# Fitting a minibinder to a thiol:disulfide interchange protein

The surface around the Cys-Ser-Ser-Cys motif of this Enterobacterales thiol:disulfide interchange protein mixes exposed backbone and hydroxyl groups with methionines and aromatic rings. A binder has to cover the greasy parts while replacing the hydrogen bonds that the polar parts make with water. The candidate here is a 63-residue minibinder. All structures and effects on binding come from computation, not experiment.

Target sequence: MSIYKTLMQGLLLTFVLPASIQANAVTSAETELQAKRQSIPQEGKEYITLIHPVASQPKVVEFFSFYCSSCYQFVENYPVADAINRILPKGETVTKYHVSMMGPLGNELTEAWAIAMVMDKTHDLEKPLFEAVHNQKLKNVADIQEVFAKAGIDAATYQQAQQSLLVKGVIARQKAAIVSFGVKGTPTFYVNGKYQIHNAGIAITTPQAYANNFAEVVHALLEQQ

Starting binder: MTIKEAYEKAYKYVEDNGLDEEYVFFFHGPVKDKDGDVHFLVALWYKGEFLLESYIPREDDQK

Backbone model:
């Protein structure tokens, strides 16, 4: 049976307990506790707990694809990763892993992303790679190398990186993580290898509010360990 | 149609058409159209194609 059951379980509303509590008169202290409870992320609404937690993962992992239009929205309009980066400890950022199975250059873009990660150039290359894919400018690896060249990484450096054990290791890490987490959609965020964020459970108001609400859910889950 | 109903529709499509679940994938999240209106996208991706796309406006999900 598919991961779809996990997403459907994540949409189940389990507010029976608050309704039972509301049968009694609400005092000022109980009203404040109820408001605080509603601000705390609820399993089945903003996140689900993985049945099989994935060990030894970064605090926050995002799975994405350059072919994914919703992922592009999370970079351009709903800056979710940036909002999370502001609440992470200094020097820590969301780890982004590329999903290989989408699009004609999916594997090649996972390699490209591994090269960008090893060279600490993900900030410089993320938007240009999204733009190149969504403007239908990527037909082969040479086109990917041209995007890198415009960001200051020439073709010789790119080709040398392709042979690097560090890059091969990062490619393997991305592919193994997709399997370990059972990733079936993008963008998808995991916290402490235990919690999967439910994009649909985050209140959709303005782009800034969505990104901030998303980051607040992640922050709360990080504190739960 | 609610966001939950959009996922149910997509999953039913997978079952009704006998799709190989190994290749079933979703693009999902808020999107903004050119008029600035916010929708939630649920898109079923299968072997290089979008087979089903649902754009859920906020008011429909509030029902």
């Amino acid at each position: 049976m598919s991961i779809y059951k996990t997403l459907m379980q994540g949409l189940l509303l389990t507010f029976v307990l608050p309704a039972s509590i509301q049968a009694n008169a609400v005092t000022s202290a109980e009203t404040e506790l109820q408001a605080k409870r509603q601000s705390i992320p609820q399993e089945g609404k903003e996140y689900i707990t993985l049945i099989h937690p994935v060990a030894s993962q970064p605090k926050v992992v995002e799975f994405f694809s350059f072919y994914c239009s919703s992922c592009y929205q999370f970079v351009e309009n709903y800056p979710v990763a940036d909002a999370i980066n502001r609440i992470l400890p200094k020097g820590e950022t969301v780890t982004k892993y590329h999903v290989s199975m989408m699009g004609p250059l999916g594997n090649e873009l996972t390699e490209a992303w591994a090269i960008a990660m090893v060279m600490d150039k993900t900030h410089d290359l993320e938007k240009p790679l999204f733009e190149a894919v969504h403007n239908q400018k990527l037909k082969n690896v040479a086109d990917i190398q041209e995007v890198f060249a415009k960001a200051g990484i020439d073709a010789a450096t790119y080709q040398q990186a392709q042979q690097s054990l560090l890059v091969k290791g990062v490619i393997a890490r991305q592919k193994a993580a997709i399997v370990s987490f059972g990733v079936k959609g993008t963008p998808t965020f995991y916290v402490n290898g235990k919690y999967q964020i439910h994009n649909a459970g985050i209140a959709i108001t303005t782009p800034q509010a969505y990104a901030n609400n998303f980051a607040e859910v992640v922050h709360a889950l990080l504190e739960q360990q | 149609m609610t966001i939950k109903e959009a996922y149910e529709k997509a999953y039913k499509y997978v079952e009704d058409n006998g799709l190989d679940e190994e290749y079933v994938f979703f693009f999902h999240g808020p999107v903004k159209d050119k008029d600035g209106d916010v929708h939630f996208l649920v898109a079923l991706w299968y072997k290089g194609e979008f087979l089903l796309e649902s754009y859920i406006p906020r008011e429909d999900d509030q029902k």

Each mutant is compared with its parent, the best design up to that point.

## The second strand

V38D replaces binder Val38, which rests against target Ile204. The edit is predicted to be helpful and is carried forward. Asp38 still touches Ile204 and hydrogen-bonds to target Tyr78. Nearby, the backbone of binder Val31 also bonds to Tyr78, and binder Pro30 reaches Ile204. The carboxylate probably suits the tyrosine hydroxyl in a way valine cannot.

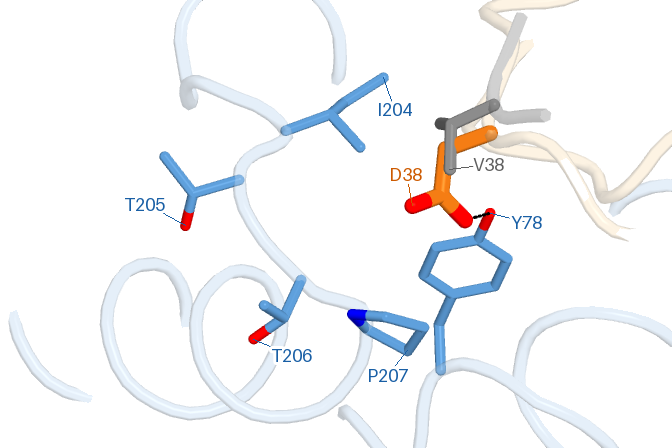
V38D, with the old side chain gray, the new one orange, and target residues including Tyr78 and Ile204 blue. The close-ups each come from a single predicted structure, whose polar contacts are dashed; the description keeps to bonds found in a majority of the models.

F40M puts a flexible chain in place of binder Phe40, whose ring lies on target Asn199, Ala200 and Ile204. The result is a predicted loss, so Phe40 stays. Met40 touches the same residues, and binder His28 adds hydrogen bonds to target Thr188 and the Pro187 backbone. These contacts do not explain the loss, though a rigid ring may fill the space better.

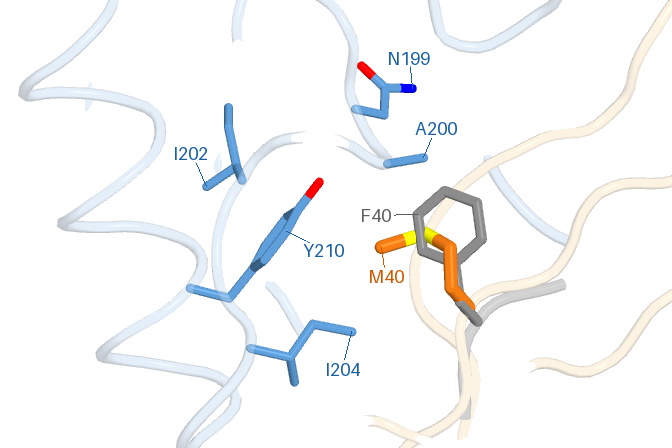
F40M beside target Asn199, Ala200 and Ile204.

F40N trades the same ring, over the same target patch, for a small amide. This mutant is predicted to bind much more weakly and is set aside. No reliable bound arrangement emerges. Taken with methionine, this suggests that the position needs hydrophobic bulk, preferably aromatic.

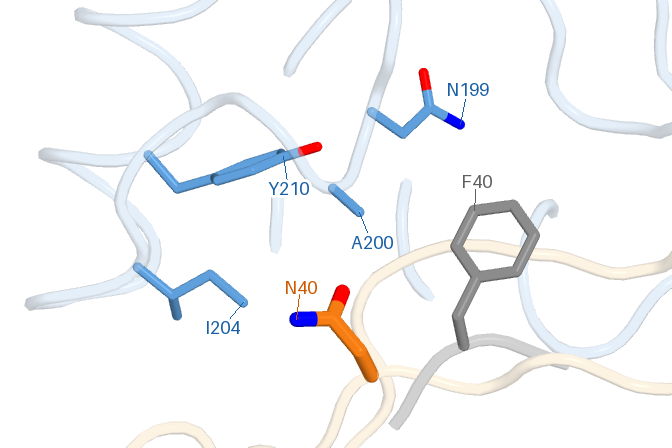
F40N with target Asn199, Ala200, Ile204 and Tyr210.

## The first strand

F26K changes binder Phe26, whose backbone pairs with those of target Lys184 and Thr186. A large predicted loss follows, and the parent stands. The mutant cannot be placed on the target with confidence. Lysine could in principle make the same backbone bonds, so the ring may be needed to support the strand in its pairing position.

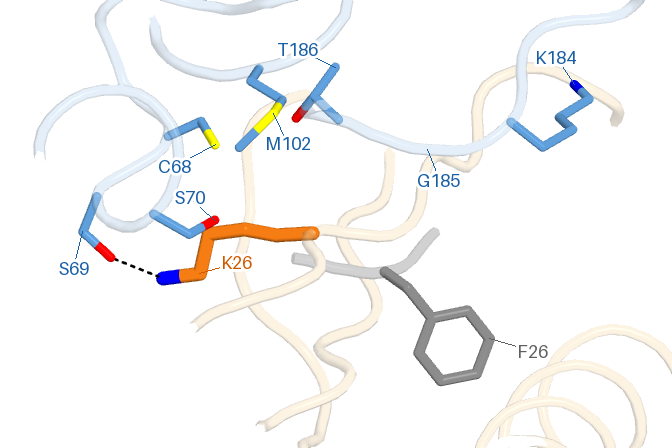
F26K near target Lys184, Gly185 and Thr186.

H28L alters binder His28, which hydrogen-bonds through its main chain to target Asn199 and the Thr186 backbone. Leucine is predicted to be harmful and is not kept. Those bonds survive, but binder Val31 loses its backbone bond to target Tyr78. A branched hydrocarbon may seat the strand differently.

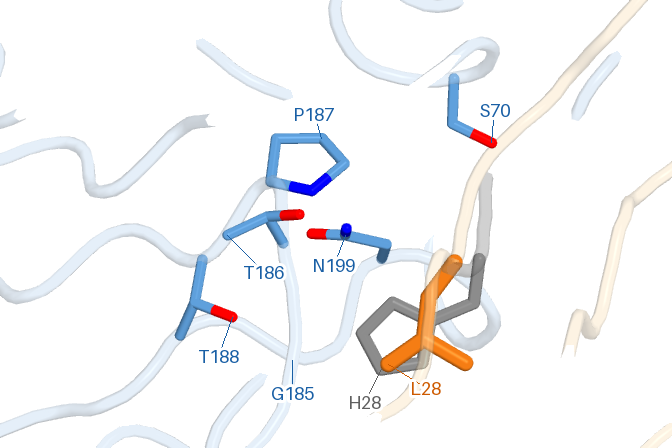
H28L among target Thr186, Pro187, Thr188 and Asn199.

G29N adds a side chain at binder Gly29, which only grazes target Ser70 and Asn199. Predicted binding is far weaker, so glycine remains. Asn29 presses against Ser70 and hydrogen-bonds to it, but binder Val31 leaves target Gln73, and both Val31 and binder Asp38 lose their bonds to target Tyr78. The added bulk probably pries this stretch away, costing more than the new bond returns.

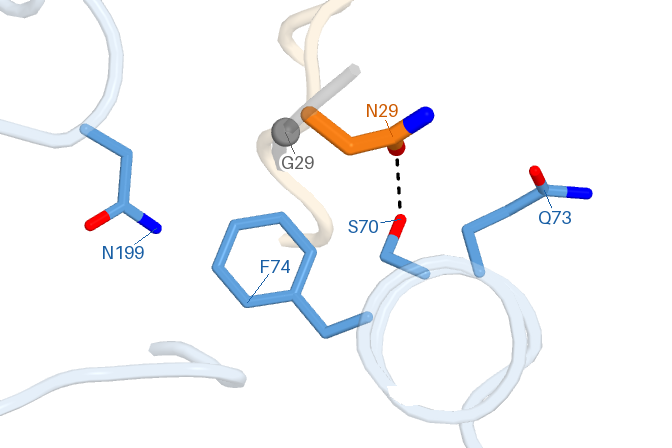
G29N facing target Ser70, Gln73, Phe74 and Asn199.

H28N substitutes an amide for the ring of binder His28, whose backbone holds target Thr186 and Asn199. The mutant is predicted to bind more weakly and is dropped. Asn28 preserves the backbone bonds and forms another hydrogen bond to Asn199, so the contacts alone leave the loss unexplained.

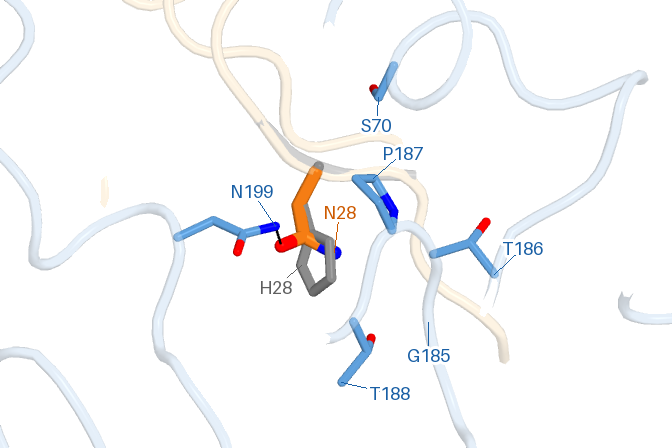
H28N with target Thr186, Thr188 and Asn199.

H28T places a short, branched alcohol at binder His28, again where the main chain bonds to target Thr186 and Asn199. It is a predicted loss, and histidine stays. Thr28 retains the backbone bonds. Since leucine, asparagine and threonine all do so yet fall short, the size and flat shape of the imidazole may matter more than polarity alone.

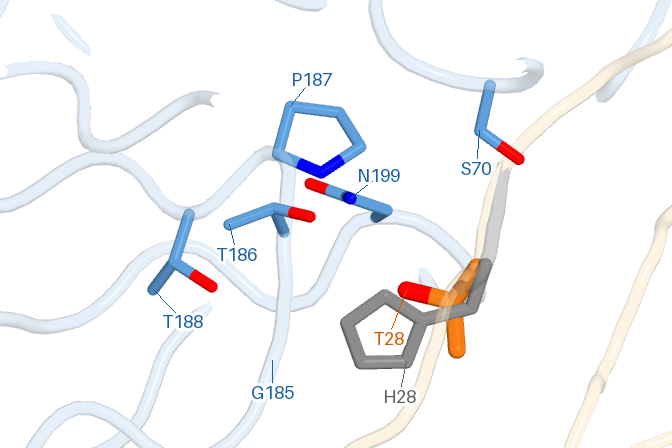
H28T next to target Thr186, Pro187 and Asn199.

## The C-terminal loop

R58M replaces binder Arg58, which in the parent leans on target Ile204 and hydrogen-bonds to the backbone of target Thr205. The edit brings a predicted gain and joins V38D in the parent. Met58 keeps the Ile204 contact without the hydrogen bond, while binder Pro30 slips off Ile204. An uncharged, greasy chain plausibly suits isoleucine better, and a loop hydrogen bond competing with water may be worth little.

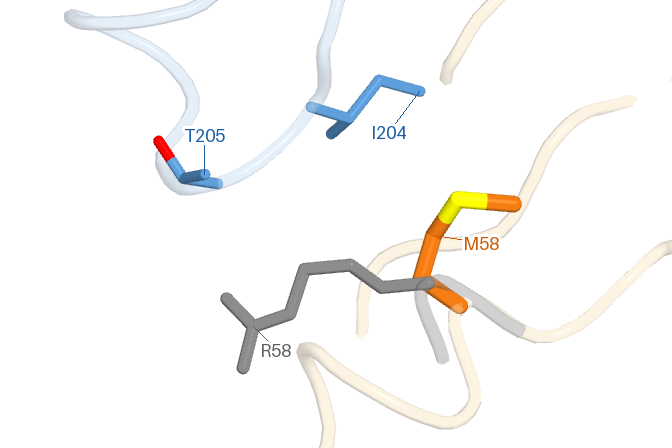
R58M alongside target Ile204 and Thr205.

## Beside the cysteine motif

F27D exchanges binder Phe27, which contacts target Tyr67, Cys68 and Met102, for a short acid. This mutant is predicted to bind more tightly and becomes the parent. Asp27 sits against target Cys68 and Ser69, hydrogen-bonding to the backbones of Ser69 and Ser70 and to the Ser70 side chain. These serines begin a target helix, where free backbone NH groups likely welcome a negative charge. Binder Val31 also reaches Ser70, and binder Gly48 pairs backbones with target Gly103, which may contribute.

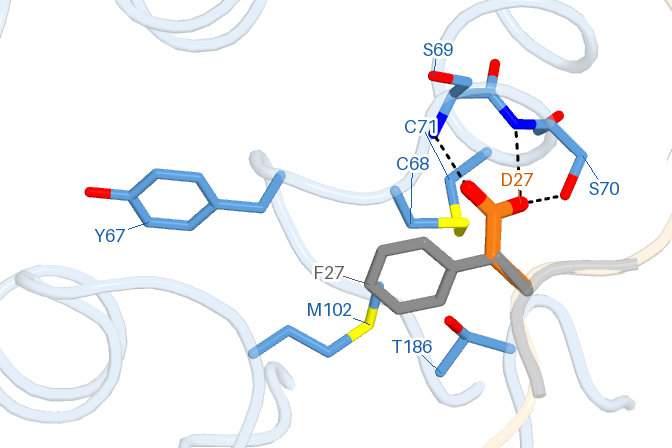
F27D at target Cys68, Ser69, Ser70 and Cys71.

F26Q puts a neutral amide at binder Phe26, the backbone partner of target Lys184 and Thr186. It is predicted to be very harmful and is discarded. There is no dependable structure of the complex to inspect. Because glutamine fares like lysine, removal of the hydrophobic ring is a likelier cause than charge.

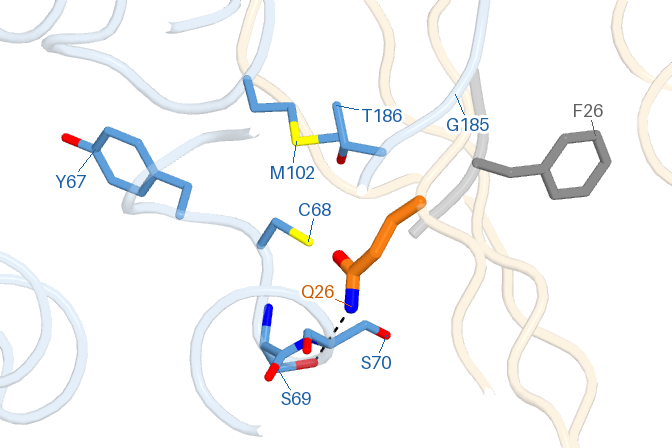
F26Q near target Cys68, Met102, Gly185 and Thr186.

## The flanks of the interface

F40Y adds a hydroxyl to binder Phe40, which now touches target Asn199 and Ala200. The edit is predicted to be harmless but offers no clear advantage, so the parent is unchanged. Tyr40 keeps those contacts and hydrogen-bonds to the Ala200 backbone. Across the variants at this position, the aromatic ring appears to be what counts.

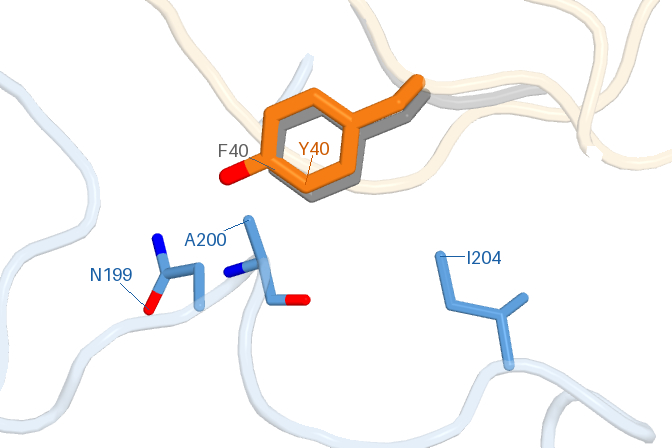
F40Y against target Asn199, Ala200 and Ile204.

K32V shortens binder Lys32, which lies along target Asn77, Tyr78 and Pro207 and bonds through its backbone to target Gln73. Predicted binding is about the same, and lysine is retained. Val32 keeps only the Gln73 bond and the Asn77 contact, while binder Phe40 regains target Ile204. Either the lysine's reach adds little, or the changes offset each other.

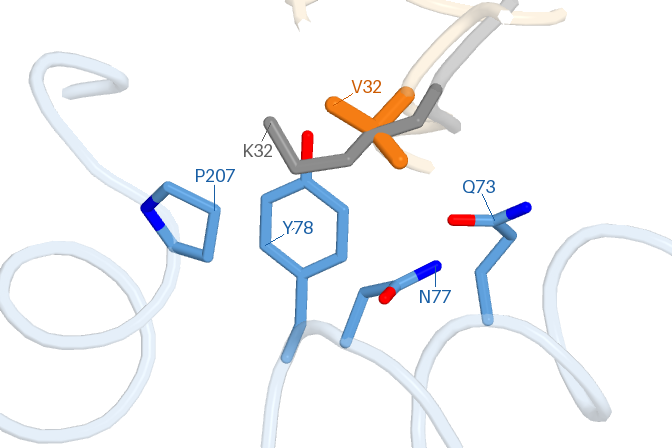
K32V with target Gln73, Asn77, Tyr78 and Pro207.

F25V trims binder Phe25, which nestles among target Val99, Met101, Met102 and the stretch from Val183 to Thr186. The predicted effect is neutral, and the edit is not adopted. Val25 still meets Met101, Met102, Lys184 and Gly185 but loses the rest. A smaller hydrophobic group seems sufficient, despite the ring's broad contact.

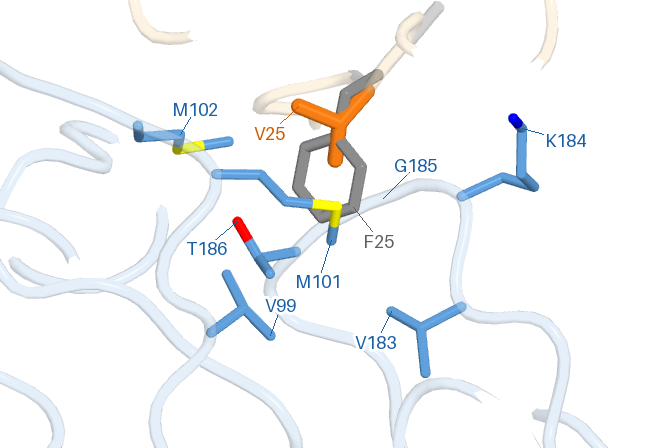
F25V amid target Val99, Met101, Met102 and Val183.

E21Q removes the charge from binder Glu21, a loop residue whose backbone hydrogen-bonds to target Lys184. Neither gain nor loss is predicted, and the parent stands. Gln21 only brushes Lys184, suggesting that both the bond and the charge are dispensable.

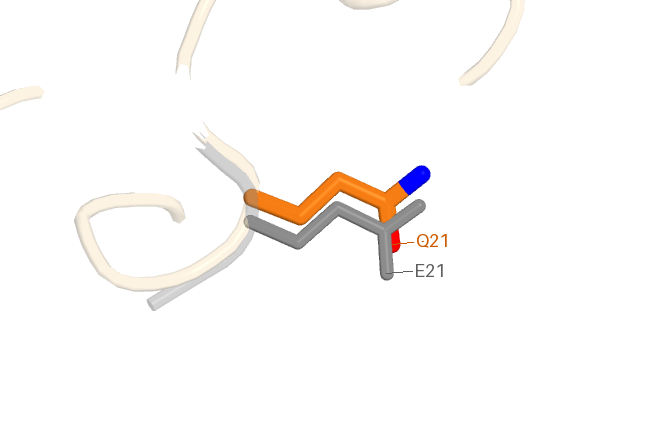
E21Q, with no target residue close enough to be drawn.

## The whole interface

The best design carries V38D, R58M and F27D. It is predicted to bind far more tightly than the start, with a confidently modelled interface.

Final binder: MTIKEAYEKAYKYVEDNGLDEEYVFFDHGPVKDKDGDDHFLVALWYKGEFLLESYIPMEDDQK

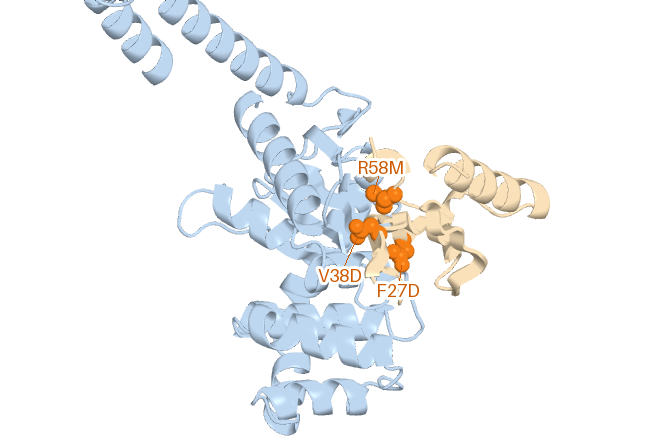
The final complex, with the target pale blue, the binder pale orange, and side chains that differ from the start as orange spheres.

The predictions favor a binder strand that pairs with the target backbone at Lys184 and Thr186, with phenylalanine at binder position 26, histidine at 28 and glycine at 29. They favor aspartate at 27, facing the start of the target helix, and at 38, facing target Tyr78. Nonpolar contact is preferred elsewhere, with an aromatic ring at binder position 40 over target Asn199 and Ala200, and methionine at 58 against target Ile204.

Binder positions 25 and 32 tolerate valine, and 21 tolerates glutamine. The predictions argue most strongly against lysine or glutamine at 26 and asparagine at 29 or 40, and also against giving up the ring at 28 or using methionine at 40. An extra hydrogen bond appears to help only when the surrounding fit is preserved.